A histidine stands at the head of a loop on the target, a DUF1018 domain-containing protein. Its ring can both pack against side chains and form hydrogen bonds. The loop continues through an arginine, an isoleucine and an aspartate, and a neighboring stretch presents aromatic residues and a serine. The binder facing this site is a helical miniprotein of 71 residues.

Target sequence: MISTRQLKILQSLLVRRFNDREARLAFLSSLVCRELGSSKELTEDEAFKVLDWLGYNYSNEAYFDSHSTQHLSILAKCHELGWVHEATPRIPDLQRLGRWLLSKKCPVQKPLKEMTSKEVSKVIGALEKIIEKRYEKK

Starting binder sequence: SSKELMEEYANALDELVEKYEKYKKEGKEDSPEAKKLKAKIIEIANEFKGIFGEDNEGFKKIEKKLKEALQ

Here is the predicted structure of the unmutated complex.
């Protein structure tokens, strides 16, 4: 199911493009190839498809505090995962991180800068598990 | 450190802008490659601004360069 955070972003973007609720639902229904009575009926994957089509800047979720050692630890894990810009690999790919932060794989769905220290610790732990899973496949 | 990370963003943008300026000089700014590069420069510049703020001295220097190169 669509998360509260995904729904908030999606509704904000749709209101800018469509003034009418029926037009917004018709658009969503066409994009996901099924009739919707509400945007709350979207799955997580359908919500990502809609956000991708609307050109959402996922980096908005991943902006970090460069003075936070916890946030810098997240960036180090991005480098381990290869979540970096291809042409400039010393720079983390915040679009990739931001999309992951919105997903159910992340234990906290809010902008990284709005997370408490405890919430950031949960995010670090989740990223560590993804890295461990990669080593298990080898 | 925060300063080192800021410098990495500034250096990355400088390198990409120089590459884009070469496309412009060769009359190739409408090519698919140049368009992708311009989009990448804008993406990374927005990240720089979002992390370090509009008032950051390093960002202000690179912002002027970006506006001249991408206009």
């Amino acid at each position: 199911m669509i998360s509260t955070r995904q729904l908030k972003i999606l509704q904000s973007l749709l209101v800018r493009r469509f003034n009418d609720r029926e037009a917004r639902l018709a658009f969503l229904s066409s994009l996901v190839c099924r009739e919707l009575g509400s945007s709350k009926e979207l799955t997580e994957d359908e919500a990502f498809k809609v956000l991708d089509w609307l050109g959402y800047n996922y980096s908005n979720e991943a902006y970090f505090d460069s003075h936070s050692t916890q946030h810098l630890s997240i960036l180090a894990k991005c480098h381990e995962l290869g979540w970096v810009h291809e042409a400039t690999p010393r720079i983390p790919d915040l679009q990739r991180l931001g999309r992951w932060l919105l997903s159910k794989k992340c234990p906290v769905q809010k902008p990284l800068k709005e997370m408490t220290s405890k919430e950031v610790s949960k995010v670090i732990g989740a990223l560590e598990k993804i890295i461990e899973k990669r080593y298990e496949k080898k | 450190s925060s300063k080192e990370l800021m410098e990495e963003y500034a250096n990355a943008l400088d390198e990409l802008v120089e590459k884009y300026e070469k496309y412009k000089k060769e009359g190739k700014e409408d090519s698919p490659e140049a368009k992708k590069l311009k989009a990448k420069i804008i993406e990374i510049a927005n990240e720089f601004k979002g992390i370090f703020g509009e008032d950051n001295e390093g960002f202000k220097k690179i912002e002027k360069k970006l506006k001249e190169a991408l206009q």

All structures and outcomes here come from computational prediction, and none has been confirmed by experiment. Each variant is made from the incumbent, the best design so far, and compared with it. Replacements are always in the binder.

## Variant 1: S2Q and E47R

S2, in the binder's first helix, hydrogen-bonds to the target's S66 and lies against H67. E47, in the second helix, hydrogen-bonds to the target's S59 and touches Y63 and L94.

Predicted binding with S2Q and E47R worsens sharply. The model cannot place the binder reliably, so no new contacts can be read. Both replacements lengthen a hydrogen-bonding side chain and one reverses a charge, but their effects cannot be separated. Neither is kept.

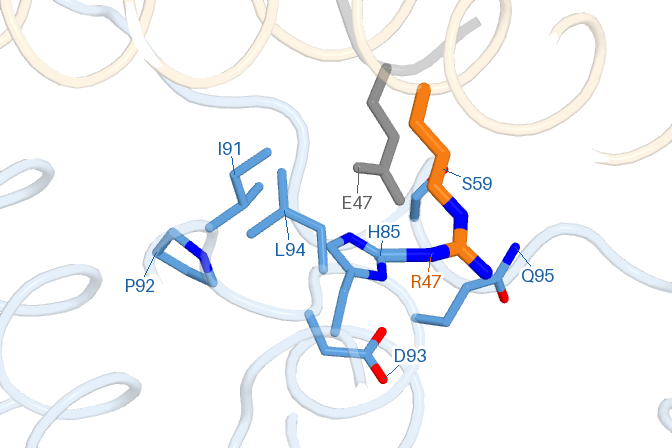
E47R near the target's S59, H85, D93 and L94, with the old side chain in gray, the new one in orange and target residues in blue. Here and below, any dashes link polar atoms that lie close in one sampled model; some don't hold up in repeat predictions, and the text doesn't count them.

## Variant 2: A12V and I51L

A12, in the first helix, rests against the target's T88 and I91. I51, in the second, meets the target's F64.

The model says this pair greatly weakens the interface, and it is discarded. V12 keeps the alanine's partners and L51 adds the target's Y63 and L94, while the binder's E47 loses its hold on S59 and Y63. Either new shape may disturb how the helices sit.

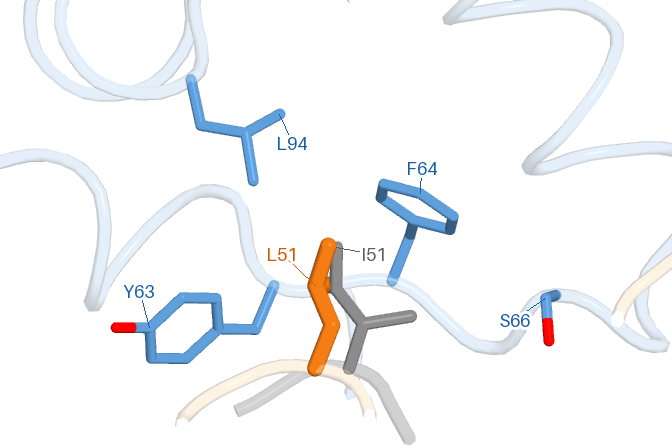
I51L beside the target's Y63, F64 and L94.

## Variant 3: I51V

This replacement trims one carbon from the isoleucine that contacts the target's F64.

After I51V, the predicted affinity is higher, and the variant becomes the incumbent. V51 still reaches F64. The binder's E43 now lies against the target's H85, and E47 leaves Y63 and hydrogen-bonds to the backbone of L94, despite approaching the negative D93. The smaller side chain plausibly lets the second helix settle more comfortably.

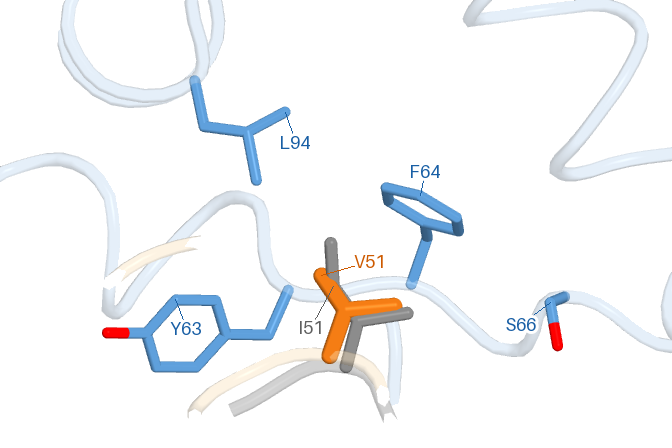
I51V with the target's Y63, F64 and L94.

## Variant 4: E43S

E43, in the second helix, lies along the target's H85 and Q95, close to the like charge of D93.

E43S is predicted to be strongly unfavorable for binding and is dropped. Serine only grazes Q95, and the binder's K40 also loses its packing against H85. Whatever is gained by removing the repulsion seems outweighed by uncovering the histidine.

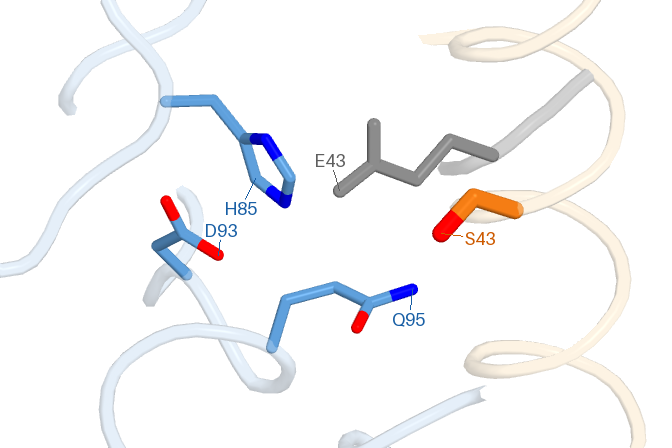
E43S near the target's H85, D93 and Q95.

## Variant 5: E8L

E8, in the first helix, lies against the target's R90 and forms a salt bridge with it.

Predicted binding with E8L holds about level, so the incumbent stays. Leucine still touches R90 but cannot pair with its charge, and the binder's K40 slips off H85. The salt bridge appears to contribute little, as is common for ion pairs that compete with water.

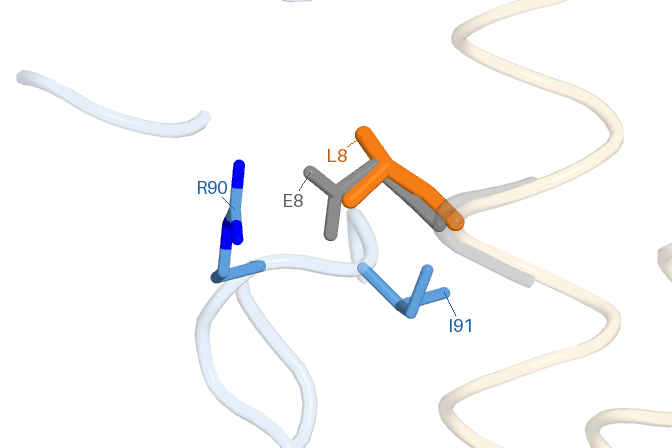
E8L beside the target's R90 and I91.

## Variant 6: L16V and I44T

L16, in the first helix, brushes the target's A87 and T88. I44, in the second, presses against the target's H85.

The model says these replacements severely weaken the interface, and both are set aside. No dependable bound arrangement emerges. Each removes nonpolar bulk, which could loosen the fit against the loop or the packing of the binder itself, but neither is tested alone.

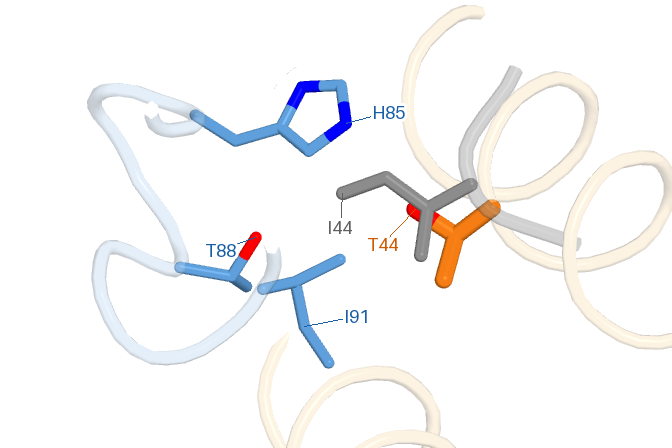
I44T near the target's H85, T88 and I91.

## Variant 7: E7N and L66I

Neither E7, in the binder's first helix, nor L66, in its third, has a lasting contact with the target.

After E7N and L66I, the computed affinity is higher, and both join I51V in the incumbent. The new residues also stay clear of the target, and the binder's E8 loses its packing against R90. The contacts do not explain the gain, and neither replacement can be credited individually.

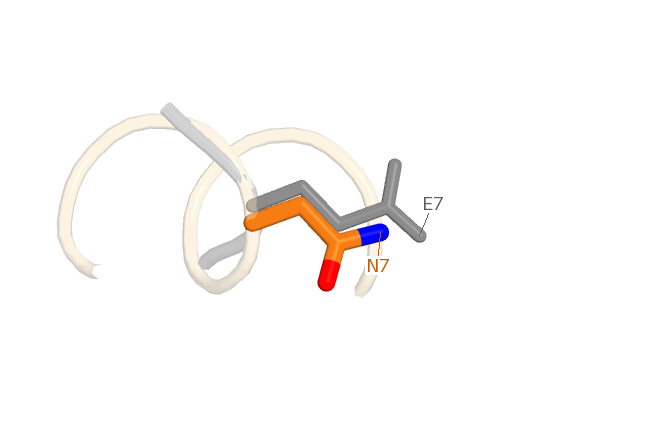
E7N, with no target residue close enough to be drawn.

## Variant 8: A12W

The methyl group of A12, which sits against the target's T88 and I91, gives way to the largest aromatic side chain.

A12W is predicted to be highly unfavorable for binding and is not retained. Tryptophan keeps both partners, reaches H85 and hydrogen-bonds to T88. Elsewhere, although the binder's E8 and E47 gain contacts, S2 leaves the target's H67 and E43 leaves H85. The ring probably acts as a wedge, making local contacts at the expense of the overall fit.

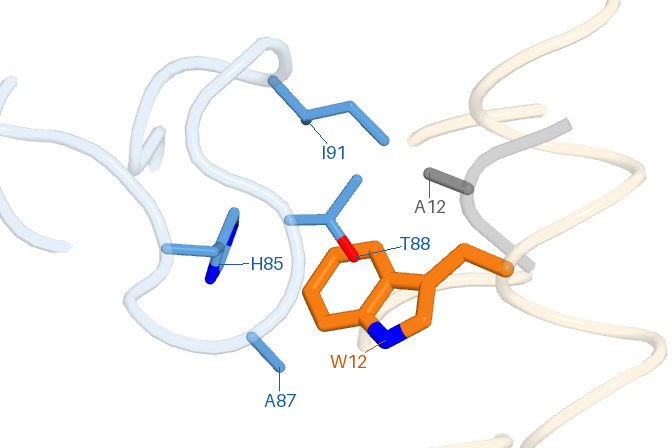
A12W with the target's H85, A87, T88 and I91.

## Variant 9: E43N

E43 touches the target's H85 and sits near D93. Asparagine is neutral and one carbon shorter.

Predicted binding with E43N worsens greatly, and the glutamate stays. N43 hydrogen-bonds to the target's Q95 but no longer covers H85. Serine loses the same contact, which suggests that this position needs enough length to lie along the histidine.

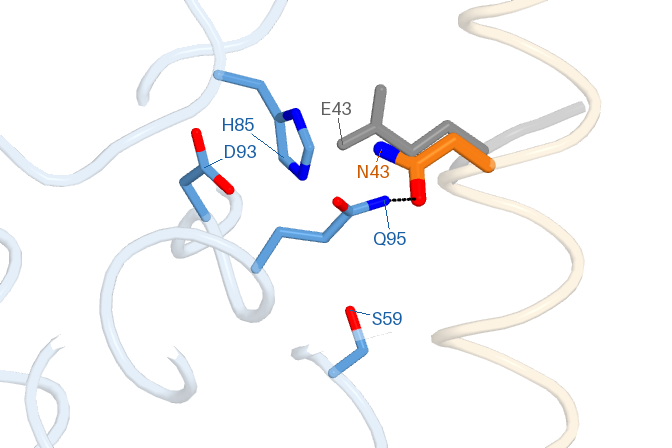
E43N near the target's H85, D93 and Q95.

## Variant 10: K40D

K40, in the second helix, makes only glancing contact with the target's H85. The replacement shortens the side chain and reverses its charge.

The model says K40D strengthens the interface, so it enters the incumbent. D40 sits against the target's A87, and the binder's L16 now rests there too. A compact residue may let this part of the loop nestle closer. No salt bridge to D40 appears, so the role of its charge is uncertain.

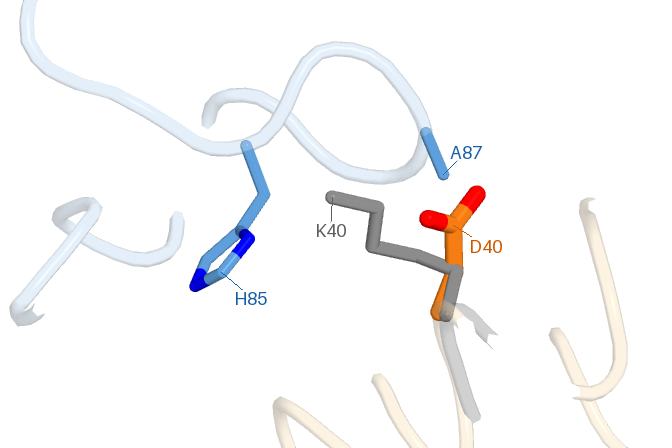
K40D beside the target's H85 and A87.

## Variant 11: A12F

A12 still rests on the target's T88 and I91. Phenylalanine brings a smaller ring than tryptophan, with no polar atom.

After A12F, the predicted affinity is much lower, and alanine remains. F12 adds the target's A87 to its partners, and the backbone of the binder's G50 hydrogen-bonds to K113. However, the binder's S2 parts from H67, L16 from A87, and E15 from its salt bridge with R90. As with tryptophan, bulk here seems to displace the binder.

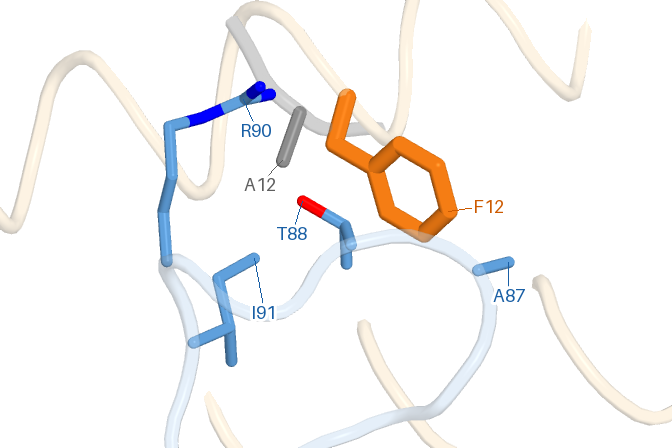
A12F with the target's A87, T88, R90 and I91.

## Variant 12: E15A and D40Y

E15, in the first helix, forms a salt bridge with the target's R90, while D40 contacts the target's A87.

The pair is computed to be very unfavorable for binding and is discarded. A15 has no lasting partner. Y40 spreads over H85 and A87 and hydrogen-bonds to T88, while the binder's S2, L16 and E43 lose H67, A87 and H85, respectively. The missing ion pair, crowding by tyrosine, or both could be responsible.

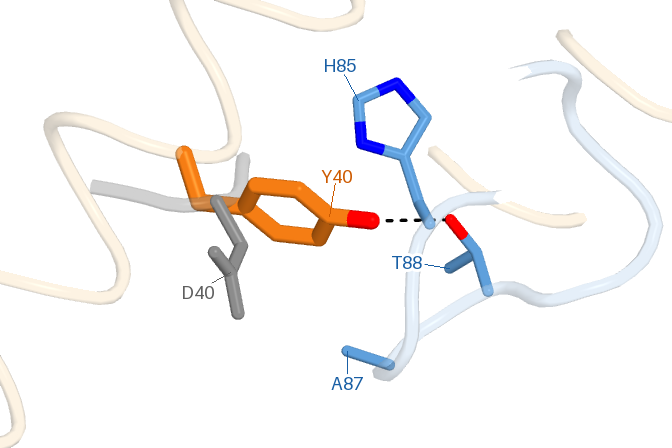
D40Y against the target's H85, A87 and T88.

## Variant 13: E8Y

In the incumbent, E8 meets the target only through its salt bridge with R90.

Predicted binding with E8Y worsens, and the incumbent stands. An aromatic ring can stack on arginine, but Y8 merely skims R90 and I91. Since leucine is tolerated here, the lost charge is an unlikely explanation by itself, and the large, rigid ring may fit awkwardly.

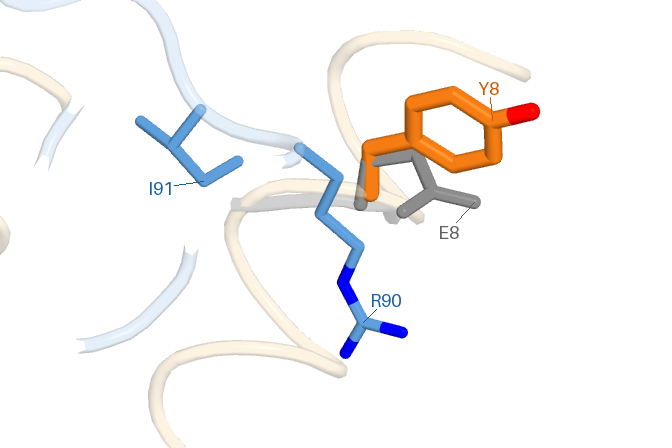
E8Y near the target's R90 and I91.

## Variant 14: E8S

The same glutamate, paired with the target's R90, now becomes a small polar residue.

The model says E8S leaves the interface about as strong as before, and it is not adopted. S8 has only faint contact with R90 and I91, much like tyrosine, yet carries no clear cost. This supports the inference that the salt bridge is dispensable and that tyrosine's difficulty is its bulk.

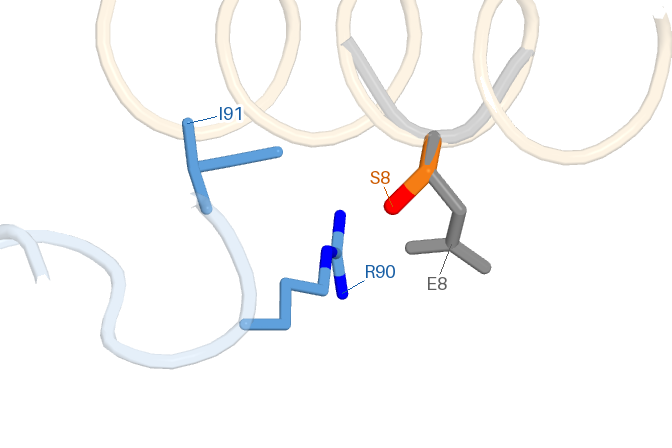
E8S near the target's R90 and I91.

## Variant 15: E47L

E47 now hydrogen-bonds to the target's H85 and to the backbone of L94. It also packs against L94 and lies near the negative D93.

After E47L, the expected affinity is lower, so the glutamate is kept. Leucine preserves the packing against L94 but forms neither hydrogen bond. The first helix also changes partners, with Y9 gaining the target's F64 and P92 and A12 trading T88 for R90. The carboxylate's bonds probably help position the binder and outweigh the repulsion from D93.

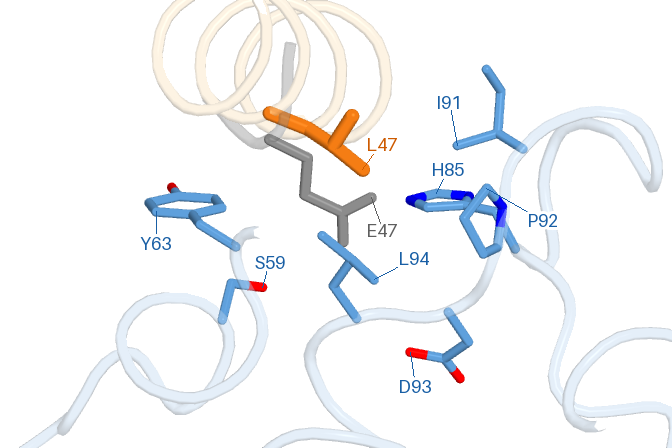
E47L among the target's H85, D93 and L94.

## Variant 16: F52Y

F52, in the second helix, lays its ring against the target's S66. Tyrosine adds a hydroxyl at the tip.

F52Y is predicted to be roughly neutral for binding, and the incumbent is unchanged. Y52 makes the same contact with S66 and gains no hydrogen bond to the target. The ring seems to be the part that matters.

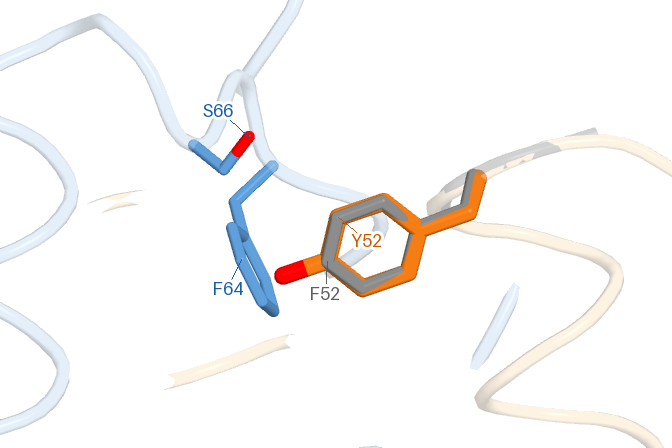
F52Y beside the target's F64 and S66.

## Variant 17: D40K and V51I

D40 touches the target's A87, and V51 sits against the target's Y63 and F64. Both replacements restore starting residues.

Predicted binding with D40K and V51I worsens markedly, and neither is kept. K40 hardly reaches H85, while I51 contacts F64 and L94. The binder's L16 leaves A87, E43 leaves H85, and E47 exchanges its bond to the L94 backbone for one to S59. This largely undoes the earlier rearrangements and agrees with the separate gains from I51V and K40D.

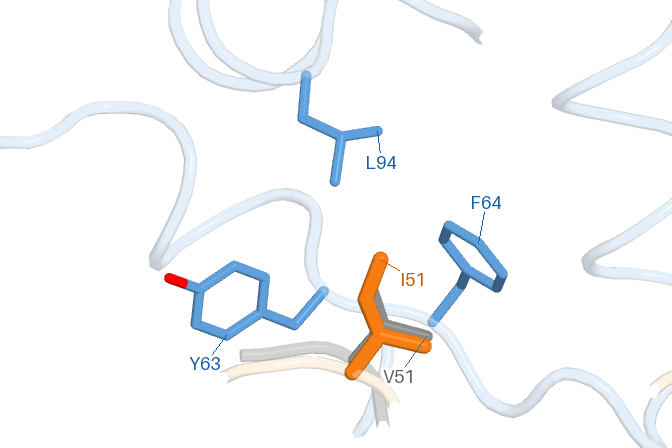
V51I with the target's Y63, F64 and L94.

## Variant 18: E43K

E43 lies against the target's H85, near D93. Lysine offers a long side chain of opposite charge.

The model says E43K leaves the interface at about the same strength, and the incumbent stays. K43 keeps the H85 contact, touches Q95 and forms a salt bridge with D93. Turning repulsion into attraction brings no clear benefit. Together with the serine and asparagine variants, this suggests that reaching H85 matters more than charge.

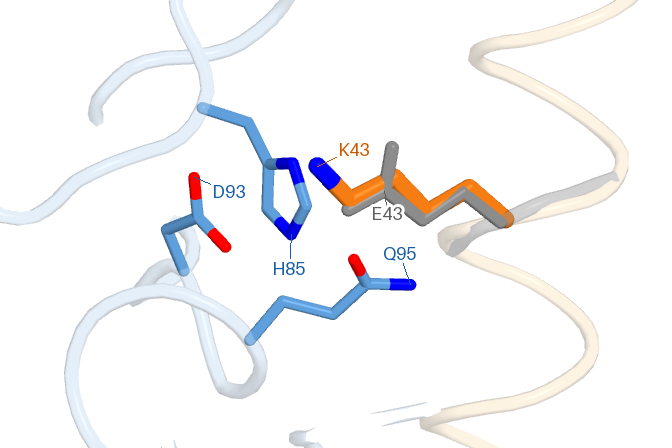
E43K with the target's H85, D93 and Q95.

## What the target favors

The best design carries E7N, K40D, I51V and L66I. It is predicted to bind far better than the starting design, and its interface is modelled with confidence.

Final binder sequence: SSKELMNEYANALDELVEKYEKYKKEGKEDSPEAKKLKADIIEIANEFKGVFGEDNEGFKKIEKKIKEALQ

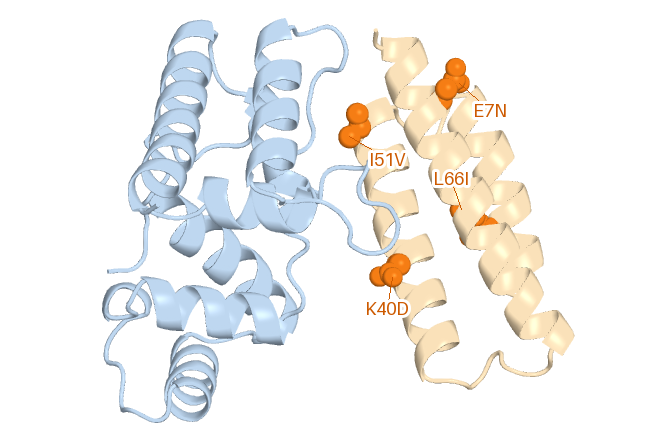
The final complex, with the target in pale blue, the binder in pale orange and the side chains that differ from the start as orange spheres.

The predictions favor a binder whose second helix gathers around the target's H85. Position 43 needs a long side chain, glutamate or lysine, to lie along the ring. Position 47 prefers glutamate, which hydrogen-bonds to H85 and the L94 backbone. I44 also contacts the histidine, though it is never replaced alone.

Compact residues are favored at the other close approaches: alanine at 12 against the target's T88 and I91, aspartate at 40 against A87, and valine at 51 against Y63 and F64. Position 52 accepts phenylalanine or tyrosine beside S66, and position 8 accepts glutamate, leucine or serine near R90.

The binder's S2 on S66 and H67, L5 on F64, Y9 on I91, E15 on R90 and L16 on A87 complete the interface, with their individual contributions untested. N7 and I66 are favored as a pair, for reasons the contacts do not reveal.

The predictions argue against aromatic rings at 8 and 12, short side chains at 43, and leucine at 47. On this surface, an added contact or salt bridge appears to be worth less than a side chain sized to let both helices sit well against the target.